# Side-chain swaps in a minibinder for a Streptomyces acyl carrier protein

The target is an acyl carrier protein from an unclassified Streptomyces.

Target sequence: MTDLDRSTLLDQLLRYVREELATGVPSDLITADSQLLELGVLDSVRTARLLAHIRTTYGVRVPPVHMTGEHFRTPATITDLILRLGSQTASL

Starting binder: SERLKPNTEYLFLFRLPDGRIEQVEATMAEILSDPELREELRRFRRGDSDAYSEFQEELLEELEEEEQ

Every structure and outcome here is computed rather than measured, with binding judged from the interface of each modelled complex.

## Gln23 to Asn

This candidate scores below the baseline, the best design so far, which is still the starting binder. On the binder's second strand, Gln23 hydrogen-bonds to target Thr47 and the Leu42 backbone while resting against Asp43 and Ser44. Asn gives no reliable docking, perhaps because its amide is one carbon short of those partners.

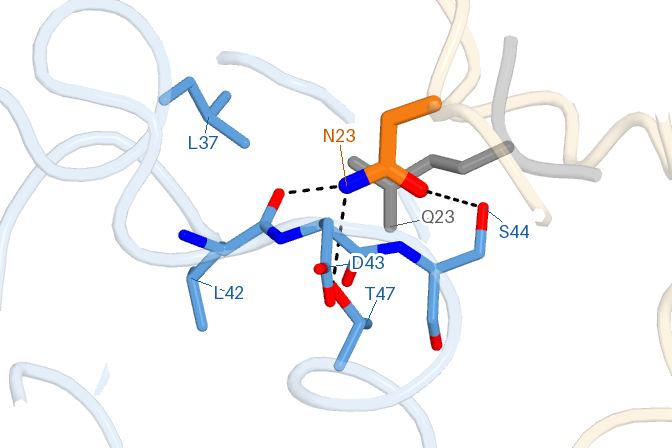
Gln23 to Asn near target Leu42, Ser44 and Thr47, with the old side chain gray, the new one orange and target residues blue. Dashes in these pictures mark polar contacts in a single prediction; the discussion ignores those that don't recur across predictions.

## Glu9 to Arg, Leu13 to Phe, Gln23 to Met, Leu60 to Val

These swaps are predicted to boost binding, and all enter the baseline. On the first strand, Phe13 extends leucine's contact with target Thr47 to Ser44 and Met67. Met23 gives up glutamine's hydrogen bonds but lies against target Asp43, Ser44 and Thr47. In a loop, Arg9 forms a backbone hydrogen bond with target Gly69, while Val60, on the third helix, loses target Leu51 and Ala52.

Broader nonpolar coverage around target Thr47 may help, but the binder also shifts, and no single swap can take the credit.

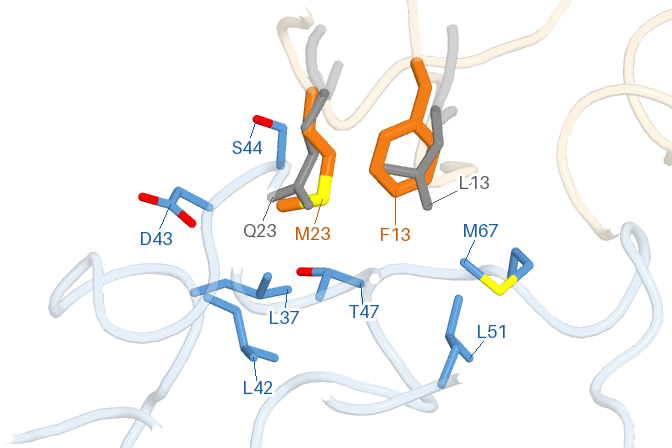
Gln23 to Met and Leu13 to Phe near target Asp43, Ser44, Thr47 and Met67.

## Phe13 to Leu, Met23 to Tyr, Leu59 to Ile

The predicted effect is strongly negative, with no dependable complex. Leu59 has no stable target contact, so suspicion falls on the strands: Leu13 offers less surface than Phe, and a rigid Tyr23 ring may fit poorly where flexible Met lies.

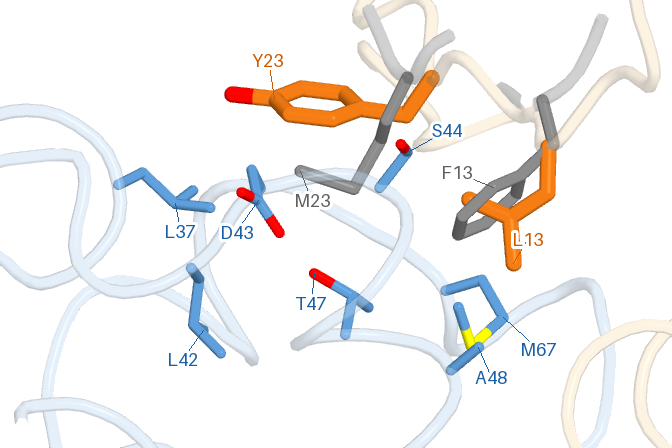
Met23 to Tyr and Phe13 to Leu near target Ser44, Thr47 and Met67.

## Ile21 to Val

This candidate scores level with the baseline and is not kept. Both residues touch target Ser44 and hydrogen-bond to it through their own backbone, so isoleucine's extra carbon seems dispensable.

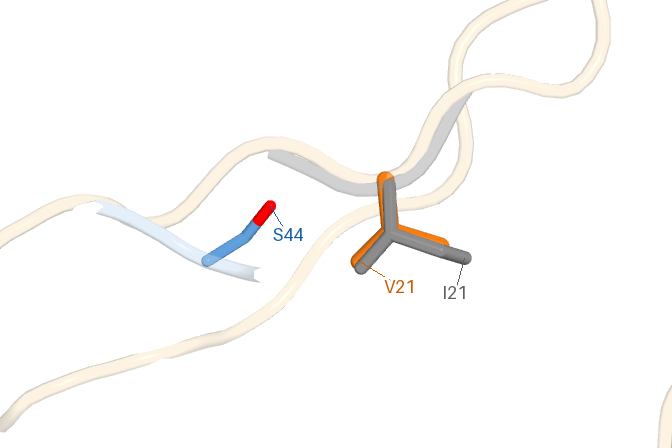
Ile21 to Val beside target Ser44.

## Val24 to Ile

Predicted binding is essentially unchanged, and Val24 stays. Although it neighbors Met23 on the second strand, neither side chain here engages the target consistently.

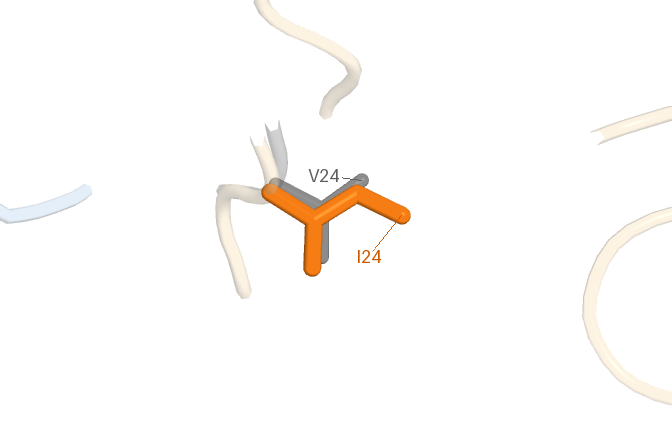
Val24 to Ile, with no target residue close enough to draw.

## Thr8 to Val, Phe14 to Leu, Met28 to Ala

The trio scores above the baseline and replaces it. Loop residue 8 touches target Thr68 before and after, with a methyl replacing its hydroxyl. Positions 14 and 28, on the first strand and first helix, make no lasting target contact, and binder Leu4 loses target Val65. These contacts do not explain the gain.

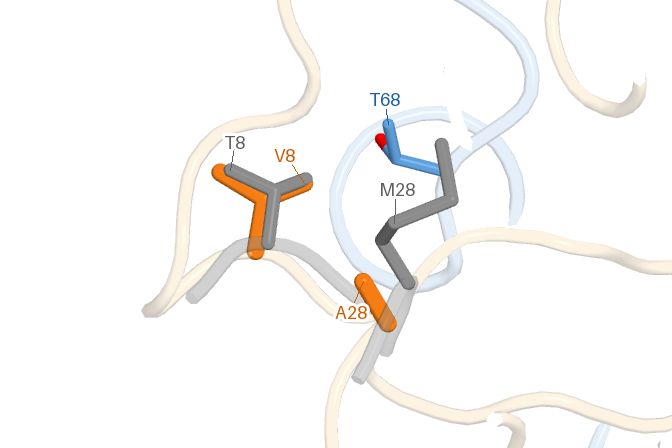
Thr8 to Val and Met28 to Ala, with target Thr68.

## Glu2 to Pro, Leu11 to Pro, Phe55 to Ile

This combination is predicted to diminish binding sharply, and no credible docking emerges. In the baseline, Glu2 touches target Val65, and Phe55 meets target Ala48, Leu51 and Met67. Leu11, on the first strand, nestles among target Leu37, Met67, Thr68 and Phe72 and pairs its backbone with Met67. Proline lacks an amide hydrogen and distorts strands, making Pro11 a likely, though unisolated, cause.

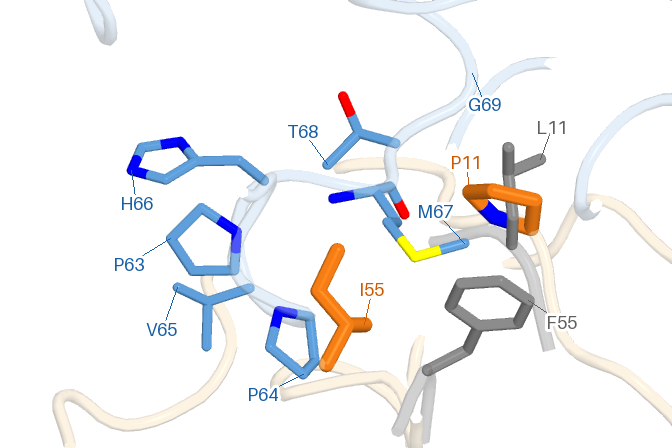
Leu11 to Pro and Phe55 to Ile near target Pro64, Val65, Met67 and Thr68.

## Phe13 to Ile, Glu22 to Ala, Glu25 to Thr, Phe55 to Leu

The candidate scores far below the baseline and yields no trustworthy pose. It removes two aromatic rings that touch target Met67, along with the salt bridge from second-strand Glu25 to target Arg73. Glu22 only grazes target Ser44, so the other losses probably matter more.

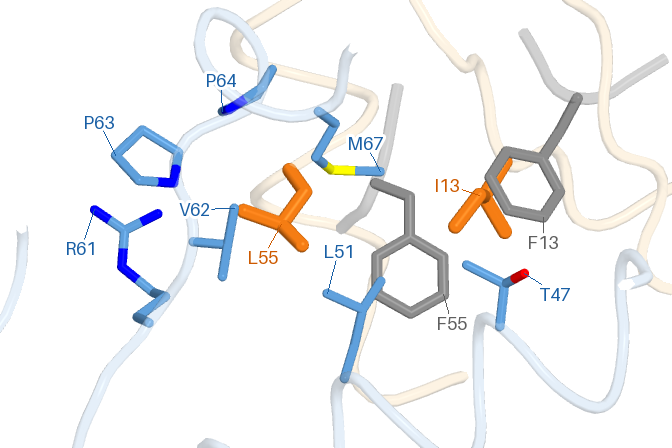
Phe13 to Ile and Phe55 to Leu near target Thr47, Leu51 and Met67.

## Arg9 to Gln, Tyr10 to Met, Phe13 to Asn, Glu54 to Trp

Here the predicted effect is negative. Gln9 keeps the backbone bond to target Gly69, and Met10 keeps tyrosine's contacts with target Val65 and Thr68. Asn13 hydrogen-bonds to target Ser44 but loses Met67. Trp54 trades a salt bridge with target Arg55 for contact with Thr47, Leu51 and Met67.

Binder Leu11 also loses its packing against Met67, and binder Ile21 its bond to Ser44. The added ring apparently cannot make up for the loosened strand contacts.

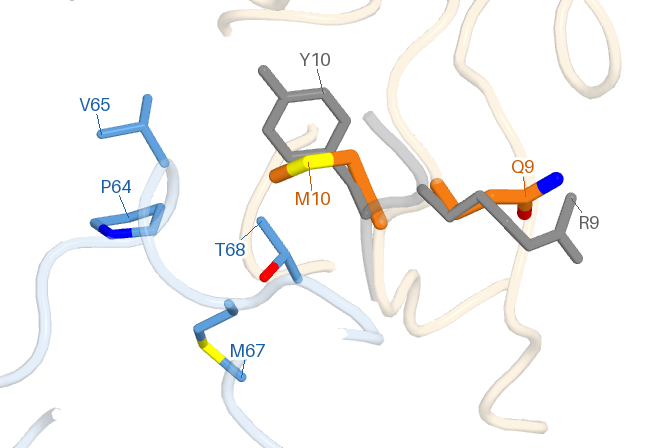
Tyr10 to Met and Arg9 to Gln near target Val65 and Thr68.

## Met23 to Arg

Alone, this swap is predicted to diminish binding. Arg23 hydrogen-bonds to the target's Leu42 backbone, as Gln once did, and touches Ser44, but loses Asp43 and Thr47. With the Asn result, this suggests that the site suits a long, uncharged side chain that can lie against Thr47.

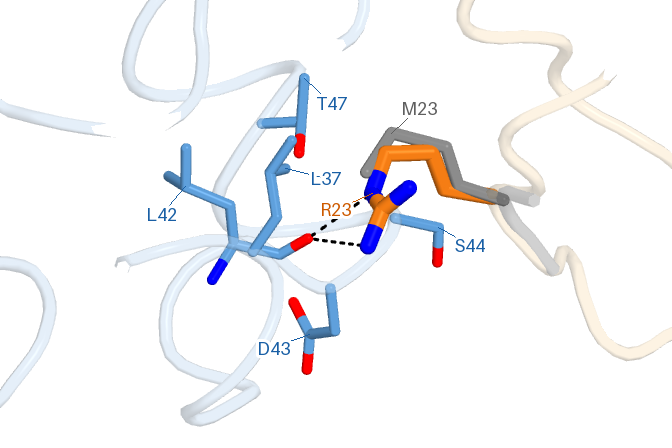
Met23 to Arg near target Leu42, Asp43, Ser44 and Thr47.

## Asp34 to Tyr

The predicted effect is strongly positive, and Tyr34 joins the baseline. Neither residue at this loop position holds a target contact. Instead the binder shifts, bringing Ser53, Gln56 and Glu57 of its third helix against target Pro64, whose ring offers an exposed nonpolar surface. The swap presumably acts through the binder's shape, though the contacts do not show how.

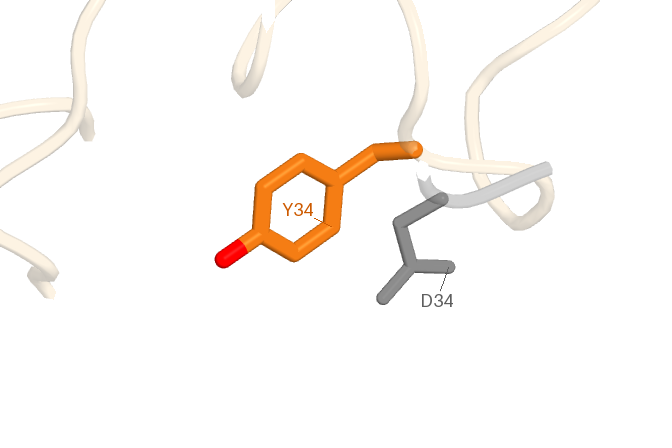
Asp34 to Tyr, with the old binder laid onto the new pose and no target residue close enough to draw.

## Val8 to Thr, Arg15 to Glu, Tyr34 to Asn, Glu62 to Ala

Together these score far below the baseline. Thr8 still touches target Thr68, and the other positions stay off the interface. Yet the binder moves: its Tyr52, Ser53 and Gln56 leave target Pro64, and its Glu25 approaches the like-charged target Glu38. This fits an indirect role for Tyr34, although the other swaps may contribute.

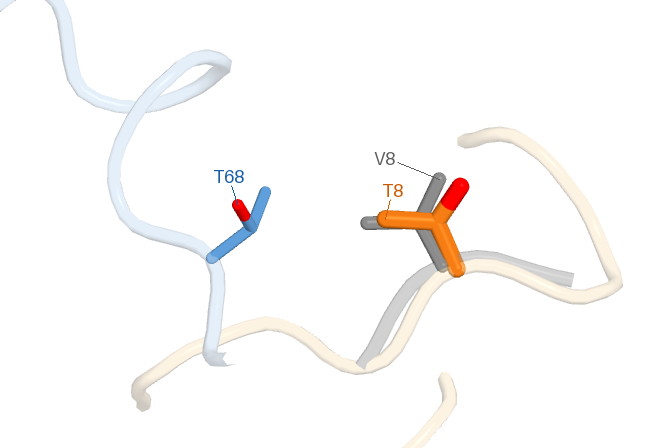
Val8 to Thr beside target Thr68.

## Arg15 to Pro, Leu59 to Phe, Glu62 to Leu

A large drop in binding is predicted. None of the original residues holds a target contact. Phe59 now reaches target Pro64 and Leu62 brushes Pro64 and Val65, but binder Tyr52, Ser53 and Gln56 lose Pro64 as the pose shifts. Pro15 may also distort the first strand.

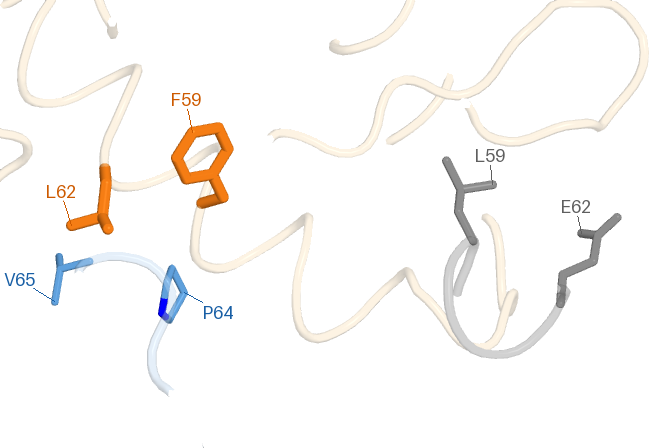
Glu62 to Leu and Leu59 to Phe near target Pro64 and Val65.

## Leu11 to Pro, Phe13 to Leu, Met23 to Pro, Phe55 to Ile

The predicted effect is heavily negative, leaving no convincing complex. Phe55 has no regular target contact in this baseline, but the other swaps alter the strand residues covering target Ser44, Thr47 and Met67. A proline in each strand plausibly disrupts both the sheet and its backbone pairing with Met67.

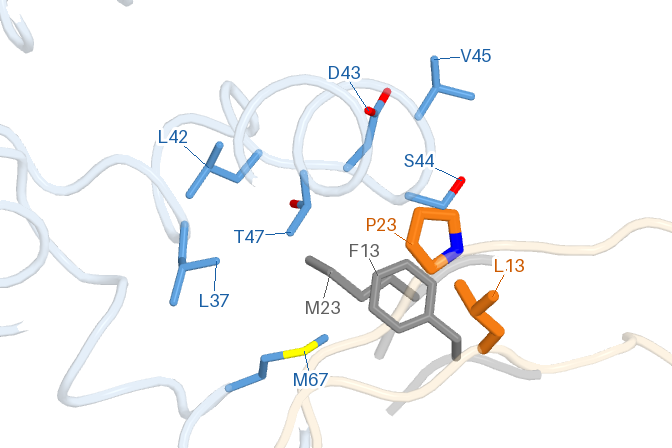
Phe13 to Leu and Met23 to Pro near target Asp43, Ser44, Thr47 and Met67.

## Gln56 to Asp, Leu59 to Phe, Glu62 to Leu

These third-helix swaps score well below the baseline. The shorter, charged Asp56 loses target Pro64, as do binder Tyr52, Ser53 and Glu57. Binder Phe55, Glu58 and Phe59 take over that contact, while Leu62 skims target Val65. Touching Pro64 is evidently not enough; the placement of the helix seems to matter.

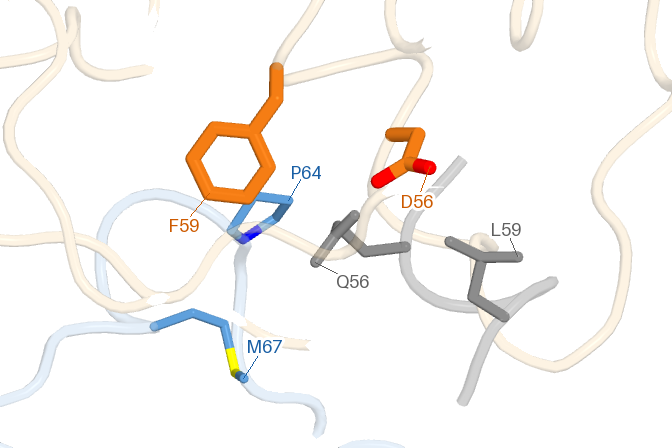
Leu59 to Phe and Gln56 to Asp near target Pro64 and Met67.

## Glu25 to Trp, Val60 to Ile, Leu63 to Arg, Glu64 to Lys

This set is predicted to diminish binding greatly, and the binder docks differently. Trp25 spreads across the target surface around Leu37, Thr47, Met67 and Phe72, but the salt bridge to Arg73 is gone. Lys64 loses glutamate's bridge to target Arg55. Ile60 moves to target Arg55 and Thr56, and Arg63 leaves target Ser44 and Ala48 for His53 and Thr56. Removing acids and adding bases probably suits this arginine-rich face poorly.

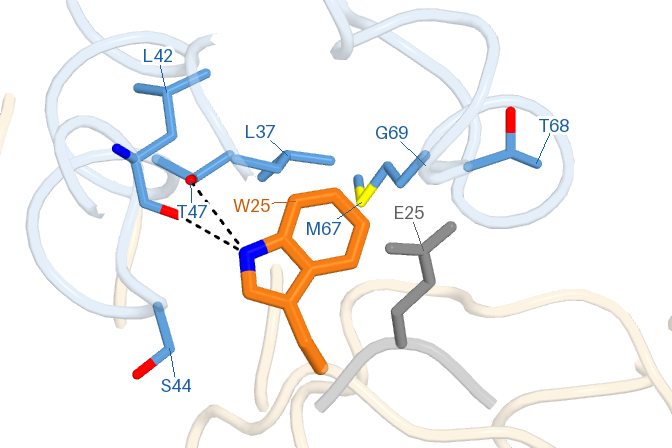
Glu25 to Trp near target Leu37, Thr47, Met67 and Gly69.

## Gln56 to Asp, Leu59 to Phe, Glu67 to Ala

The candidate falls far below the baseline in predicted binding. Asp56 again loses target Pro64, and Phe59 now meets target Ala48. Ala67 cannot keep glutamate's salt bridge to target Arg49 and only grazes Val45. In the shifted pose, binder Phe13 also loses target Met67, so several losses may add up.

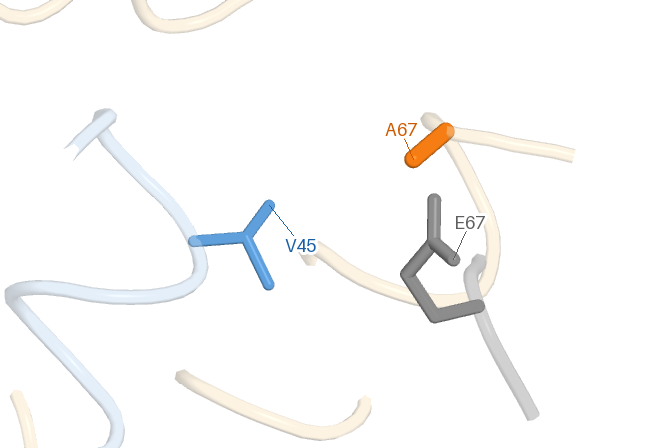
Glu67 to Ala beside target Val45.

## What this target wants from a binder

The best design is the candidate that introduces Tyr34, and it scores far above the start with a confidently predicted interface. It also carries Val8, Arg9, Phe13, Leu14, Met23, Ala28 and Val60.

Final binder: SERLKPNVRYLFFLRLPDGRIEMVEATAAEILSYPELREELRRFRRGDSDAYSEFQEELVEELEEEEQ

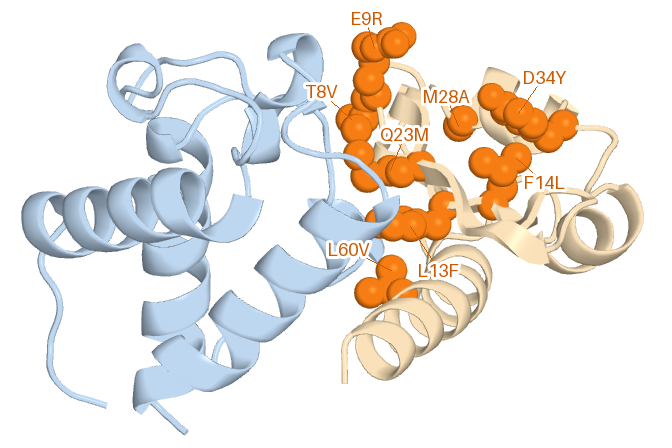
The final complex, with the target pale blue, the binder pale orange and side chains that differ from the start as orange spheres.

The predictions favor intact binder strands with nonpolar side chains: Leu11 against target Leu37, Met67 and Phe72, aromatic Phe13 across Ser44, Thr47 and Met67, and long, flexible Met23 over Asp43, Ser44 and Thr47. Backbone hydrogen bonds from binder positions 9, 11 and 21 reach target Gly69, Met67 and Ser44, and position 21 accepts either Ile or Val.

They also favor a third helix that sets binder Tyr52, Ser53, Gln56 and Glu57 against target Pro64, an arrangement that Tyr34 appears to support indirectly. Binder Leu63 covers target Ser44 and Ala48, and the acidic Glu25, Glu64 and Glu67 pair with target Arg73, Arg55 and Arg49, respectively.

The modelled outcomes argue against Asn or Arg at binder position 23. Strand prolines, smaller residues at 13, Phe at 59 and loss of the three glutamates also look unfavorable, though that evidence comes only from combined swaps.